Reshaping a minibinder for a MerR-type protein, two swaps at a time

The target is an HTH merR-type domain-containing protein from unclassified Acidobacteriota, possibly just one domain of it: MHIGSVAKKIGLTPDAIRFYERNALLPRPPRSAGGFREFADTDVQTLGFIRQVQGLGFTLKEVRELLELRQRRLQPCAPVRRRLEQKLLHVHGKLEDLQS

The starting design is a 94-residue minibinder: SKKEKQKRIAYEAFKVAEELVESVLEVLRKFEAGEITLKETKKKLKKLIKKSDKRFNKLLDQVEDPSEEIKAAIQLYKEILKIIKLFFEIHENQ

Structure prediction before any mutation:
């Protein structure tokens, strides 16, 4: 699947996909006989995951940590726990605002 | 008044979200400490989400036209659920 089709399917721009490639969040895709990037189904799934987690406000570093946990089936959950801790602070602020 | 009811519902909705996050963080702490297995962790998280969803939906049933505060609570609650669900995706997706 070429970058334009992947971008349309996932709801990313081609520039965003190139950004993730440059930052080594997915392996550099092989080139087709026509010289175009050819994304495997696993690459498309990885990009969908990246889009989802970045939409939740994870940093690029945290996205990499989550990808490593996913790929290596590691049990630690620190990036998830840290993000939940941030949400807890946000909730506490909302509760205080409503009490005043 | 309608404004006071909406403010009370918003407060209670954020309390549901707070209690869910606090309960989930305690489960994750036990998991990271090795006190419970991955299987036990998933089971506890699913139960917490189910209970929390029941409470949250009961609050939303009282509201026909949500205030900005209630909309914020709904959005925050959805974000919290998506973050918790990443735990399942990380440990079960292939």
């Amino acid at each position: 699947m070429h970058i334009g089709s992947v971008a349309k399917k996932i709801g990313l721009t081609p520039d965003a996909i190139r950004f993730y490639e440059r930052n080594a969040l997915l392996p550099r895709p092989p080139r087709s006989a026509g010289g175009f990037r050819e994304f495997a189904d696993t690459d498309v799934q990885t990009l969908g995951f990246i889009r989802q987690v970045q939409g939740l406000g994870f940093t690029l570093k945290e996205v990499r940590e989550l990808l490593e946990l996913r790929q290596r089936r590691l049990q630690p959950c620190a990036p998830v726990r840290r993000r939940l801790e941030q949400k807890l602070l946000h909730v506490h602020g909302k509760l205080e605002d409503l009490q005043s | 008044s309608k404004k006071e009811k909406q403010k009370r519902i918003a407060y209670e909705a954020f309390k549901v979200a707070e209690e869910l996050v606090e309960s989930v963080l305690e489960v994750l702490r036990k998991f990271e400490a090795g006190e419970i297995t991955l299987k036990e962790t998933k089971k506890k998280l699913k139960k917490l989400i189910k209970k929390s969803d029941k409470r949250f939906n009961k609050l939303l049933d009282q509201v026909e036209d949500p205030s900005e505060e209630i909309k914020a609570a709904i959005q925050l609650y959805k974000e919290i659920l998506k973050i918790i669900k990443l735990f399942f995706e990380i440990h079960e997706n292939q």

The binder's first and third helices lie along a target helix running from C77 to Q99, lined with L84, L88, V91, L95 and L98 and flanked by positively charged R81 and K87. The third helix also reaches a greasy target patch around V53, L56 and F58, and the loop holding Q75. All structures and binding effects here come from prediction, not measurement.

Each design is compared with the template, the best sequence so far, which is initially the starting design. Swaps always refer to the binder.

1. The first design combines E18D and L76K. Binder E18 lies against the target's V91, H92 and L95, hydrogen bonding to H92, while L76 rests on target K87, H90 and V91. The pair is predicted to disfavor complex formation and is dropped. D18 keeps the hydrogen bond, but K76 leaves target V91 and brings a positive charge near target K87. Repulsion is a plausible cause, though neither swap is tested alone.

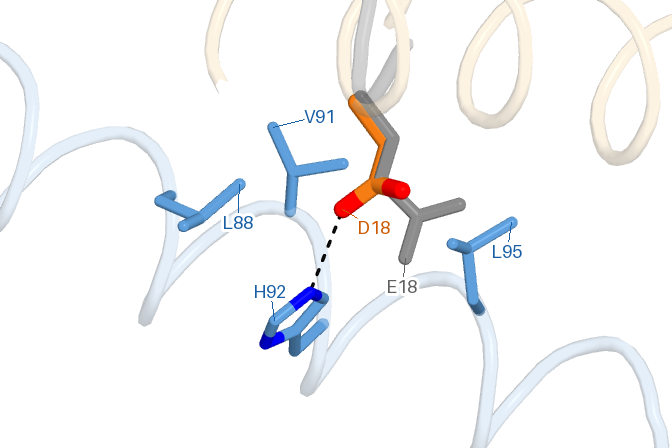
E18D beside target L88, V91, H92 and L95, with the old side chain gray, the new one orange and target residues blue. The close-ups each come from a single predicted structure, whose polar contacts are dashed; the description keeps to bonds found in a majority of the models.

2. Next come L86Y and N93D. Binder L86 sits on the target's V53, L56 and F58, and the backbone of N93 hydrogen bonds to target R73. The predicted interface is worse than the template's. Y86 shifts to target V80, D93 has no stable partner, and binder I90 loses target L66 and L69. The tyrosine hydroxyl may suit the greasy patch poorly.

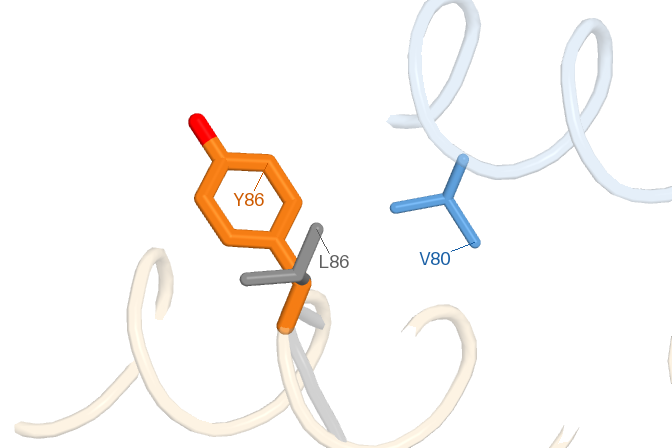
L86Y near target V80, with the old binder overlaid on the new pose.

3. K7V replaces a lysine lying on target L98, and L86F replaces the leucine on target V53, L56 and F58. This variant is expected to bind about as well as the template, which stays. F86 meets target F49, V53, F58 and L66, so an aromatic ring can fit here. V7 hardly reaches target L98, and a loss there could mask a gain at 86.

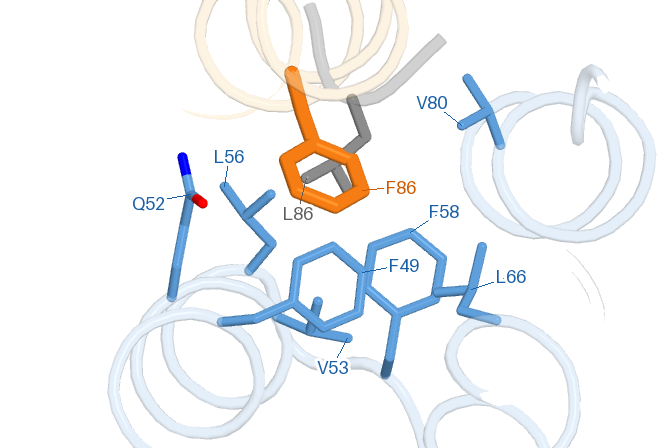
L86F among target F49, V53, L56, F58, L66 and V80.

4. E79P and F87R change a glutamate that forms a salt bridge with target K87 and a phenylalanine touching target C77. Together they are predicted to harm binding. The bridge disappears, while R87 lies on target V80 and hydrogen bonds to the backbone of target P76. Proline may distort the third helix, and arginine puts a charge in largely nonpolar surroundings. Either could be responsible.

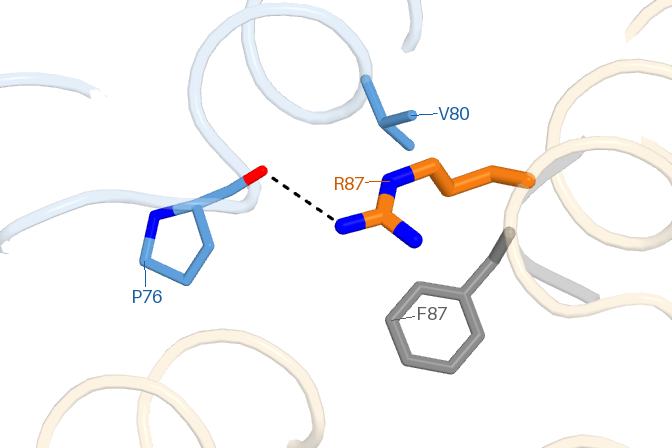
F87R near target P76 and V80, with the old binder overlaid on the new pose.

5. This design pairs E22L, where the glutamate leans on target L88, with E79D, at the salt bridge to target K87. The swaps are expected to leave complex formation unaffected and are not kept. L22 still touches target L88 and the shorter D79 still makes the bridge, which may be why little changes.

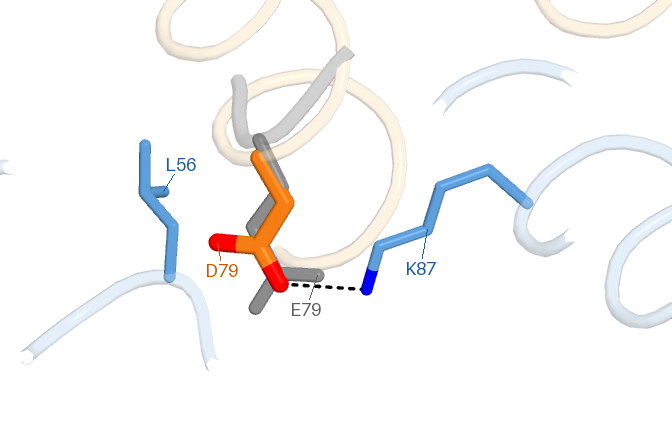
E79D beside target L56 and K87.

6. E89S and H91W come next. Binder E89 only grazes target F49 and Q52, while H91 rests on target Q75 and hydrogen bonds to the backbone of target L74 and Q75. The modelled interface is on a par with the template's. S89 has no lasting contact, and W91 touches target R70 and Q75, keeping a hydrogen bond to the latter. This spot seems to have room for bulk without clearly rewarding it.

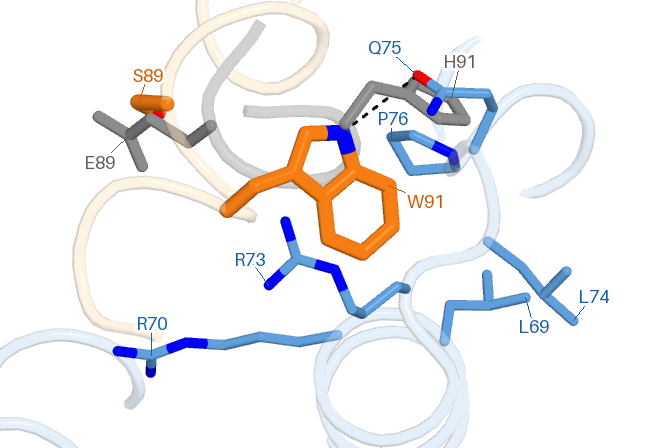
H91W, from the design with E89S, near target R70, L74 and Q75, with the old binder overlaid on the new pose.

7. K15R alters a residue lying on target L95, and E32D one that touches target C77, forms a salt bridge with target R81 and hydrogen bonds to the backbone of target A78. The variant is expected to bind much like the template. R15 stays on L95, while D32 keeps the bridge and bonds to the C77 backbone instead. Preserving both charges probably makes these swaps easy to absorb.

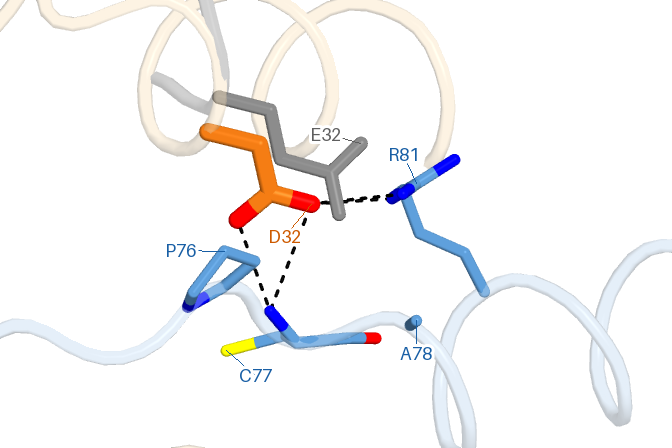
E32D beside target P76, C77, A78 and R81.

8. E89S returns, at the position skimming target F49 and Q52, along with Q94F, at the binder's last residue, which rests on target R73. The predicted effect on binding is negligible. S89 just brushes target F49, and F94 does the same to target R70 and R73. Apparently the ring finds no pocket to settle into.

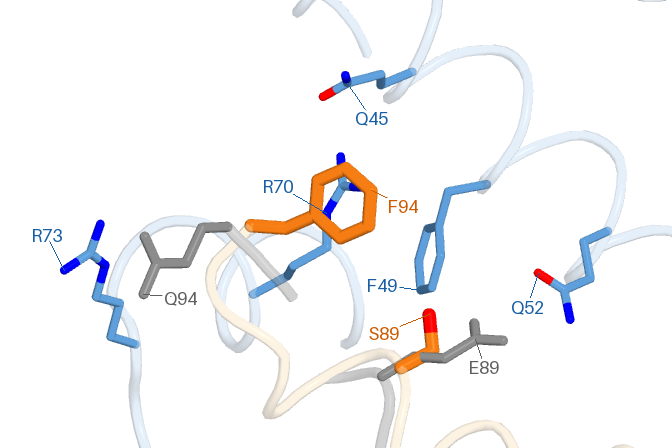
Q94F and E89S, with target F49, Q52, R70 and R73.

9. F31H changes a ring lying against target Q75, and K71Q a residue with no steady partner on the target. Complex formation is predicted to be unchanged. H31 adds a hydrogen bond to target Q75 and Q71 stays clear, but binder L28 and E32 both lose target C77. The gain and losses may cancel.

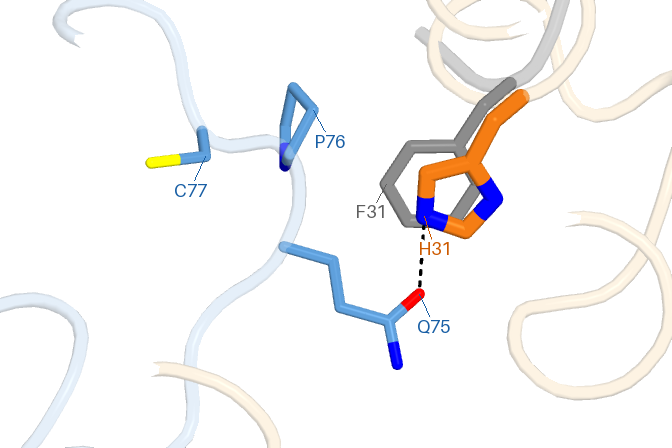
F31H beside target Q75, P76 and C77.

10. E69D shortens a side chain touching target L98, and Q94R replaces the glutamine on target R73. The computed interface is about equal to the template's. Both new residues keep the same partners. They sit at opposite ends of the site, where exposure to water may soften such changes.

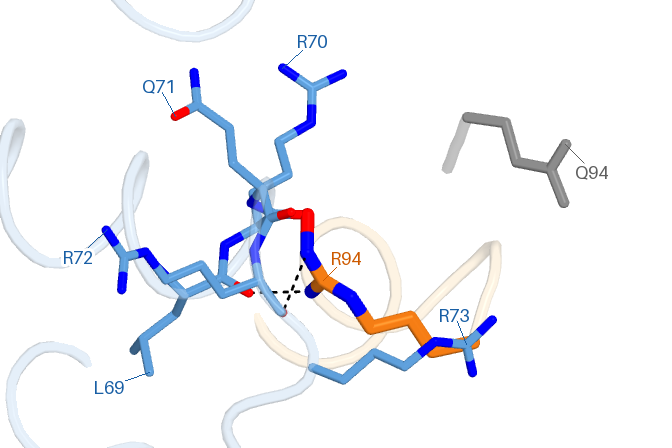
Q94R near target R70 and R73, with the old binder overlaid on the new pose.

11. Now come L25I and H91V. Binder L25 sits against target R81, L84 and E85, and H91 touches target Q75 and hydrogen bonds to the loop's backbone. This variant is predicted to bind more tightly and becomes the template. I25 keeps the same neighbors, and the binder's new V91 stays on Q75 without the hydrogen bonds. Binder V24, L38 and F87 pick up target L84, Q75 and P76 respectively, while a few other contacts lapse. The helices may seat better, but the contacts do not show which swap helps.

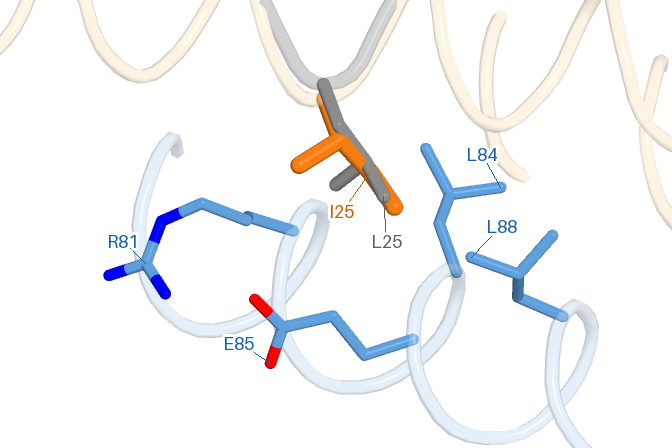
L25I among target R81, L84, E85 and L88.

12. I83M changes a residue nestled among target L56, R83, L84 and K87. Its companion, Q94K, replaces a glutamine that now hydrogen bonds to the backbone of target R73 and L74. The pair is predicted to weaken binding and is discarded. M83 loses target L56, and the backbone of binder K94 bonds to target R70 instead. Binder I80 and I84 also lose target K87 and L84. Since position 94 tolerated arginine and phenylalanine earlier, looser packing around the methionine is the likelier cause.

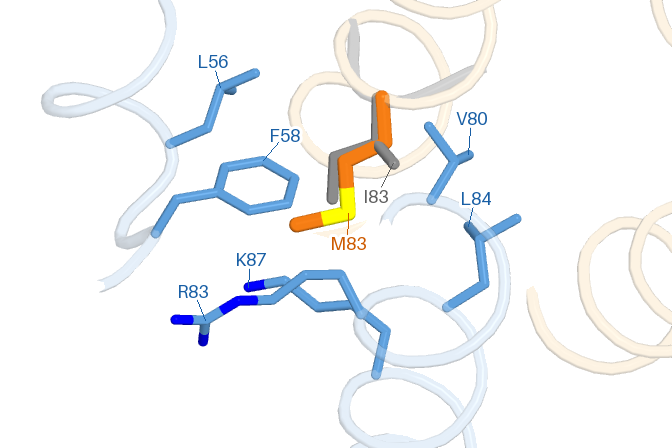
I83M among target L56, R83, L84 and K87.

13. L38Y replaces a leucine touching target Q75, and E79F removes the acid paired with target K87. The swaps are expected to make no difference to complex formation. Y38 has no stable target contact, while F79 lies on target L56 and K87. The salt bridge thus looks replaceable, perhaps because nonpolar contact makes up for it.

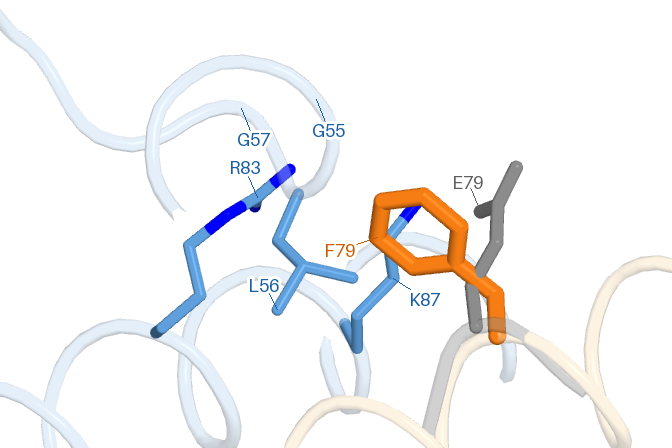
E79F near target L56, R83 and K87.

14. V21T is joined by L86F. Binder V21 rests on target L84 and L88, and L86 now touches target F49, V53 and F58. The predicted interface improves on the template's, so both swaps carry forward. T21 keeps its partners, while F86 spreads across target F49, Q52, V53, L56, L66 and V80. Fuller coverage of this patch is an appealing explanation, but L86F gave no net gain in design 3, so the companion swap or the changed template may matter.

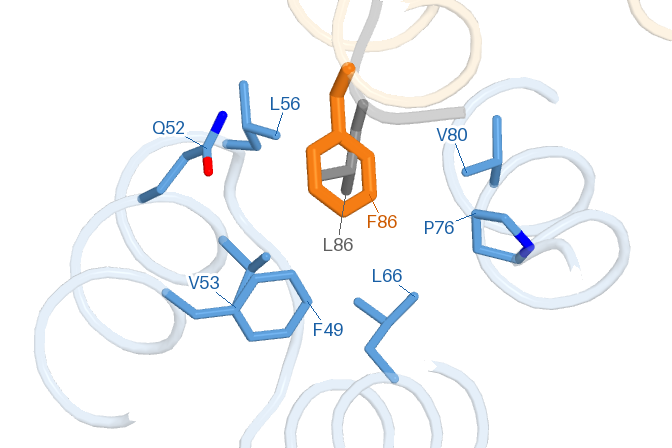
L86F among target F49, Q52, V53, L56, L66 and V80.

15. K82E reverses a charge that only skims target L56, and I90M changes a residue now touching just target P76. The variant is expected to bind more strongly and becomes the new template. E82 remains marginal, whereas M90 reaches target F49, L69 and R70 as well as P76. Methionine's flexible length probably fills this recess, though the added negative charge could also help near a target face rich in arginine and lysine.

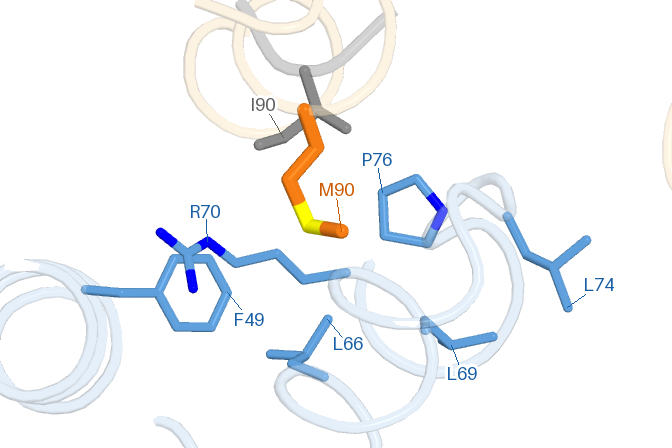
I90M among target F49, L69, R70 and P76.

16. F14Y adds a hydroxyl to a ring lying on target K94, L95 and L98, and F56V shrinks a residue with no steady target contact. For predicted binding they are inconsequential, and the template stands. Y14 keeps all three partners and V56 stays off the interface. The ring, common to both residues at 14, probably does the work.

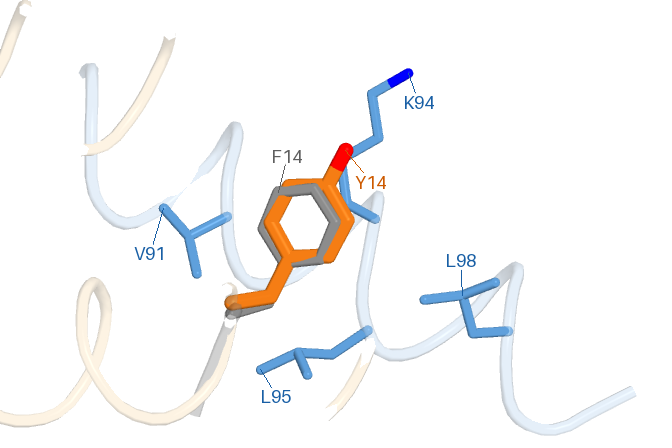
F14Y beside target V91, K94, L95 and L98.

17. E18R changes the glutamate that spans target L88, V91, H92 and L95 and hydrogen bonds to H92, while E68P changes a residue away from the target. Modelled complex formation is unaffected, and neither swap is kept. R18 loses the hydrogen bond but retains every neighbor, and P68 makes no stable contact. The carbon stretch of side chain 18 may count for more than its charge.

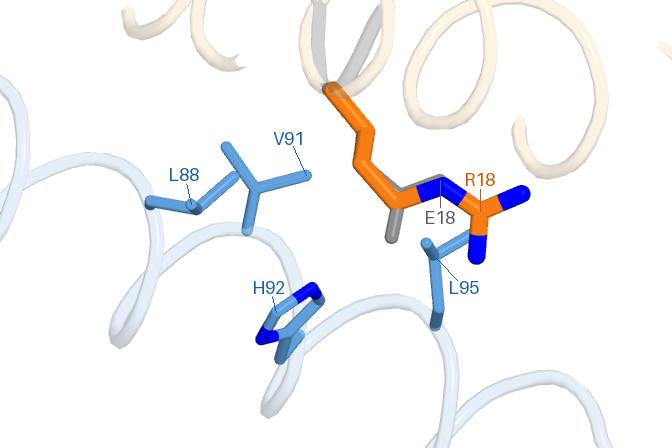
E18R beside target L88, V91, H92 and L95.

The best overall is design 15, carrying V21T, L25I, K82E, L86F, I90M and H91V. It is predicted to bind far better than the starting design, with a confidently modelled interface: SKKEKQKRIAYEAFKVAEELTESVIEVLRKFEAGEITLKETKKKLKKLIKKSDKRFNKLLDQVEDPSEEIKAAIQLYKEILEIIKFFFEMVENQ

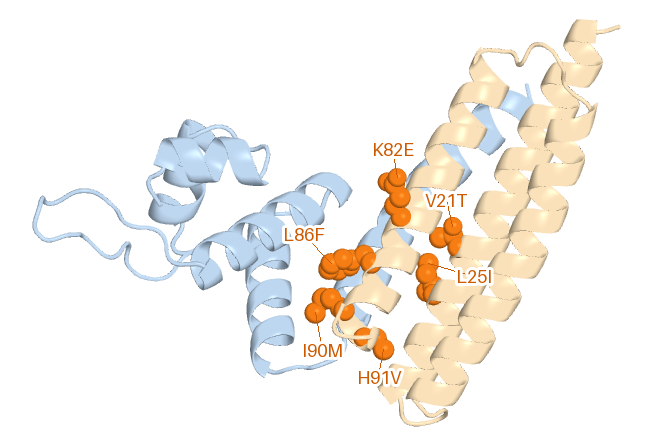
The final complex, with the target pale blue, the binder pale orange and side chains that differ from the start as orange spheres.

What does this target want? Along its long helix, the predictions favor a mostly nonpolar stripe. Binder Y11 and a ring at 14 cover target L95 and L98, a long side chain at 18 lies over target V91, and the branched T21, I25 and I83 gather around target L84. Acids at binder 32 and 79 meet target R81 and K87, although phenylalanine can stand in at 79.

At the patch around target F49, V53, L66 and L69, the predictions favor phenylalanine at binder 86 and methionine at 90. Nearby, binder F87 covers target P76, C77 and V80, and a valine at 91 suffices against target Q75. These preferences are inferred from paired swaps.

With the same caveat, the predictions argue against lysine at binder 76, proline at 79, methionine at 83, tyrosine at 86 and arginine at 87. They favor snug nonpolar packing over the chase for extra hydrogen bonds, and show little return from changing edge positions such as 15, 69 and 94.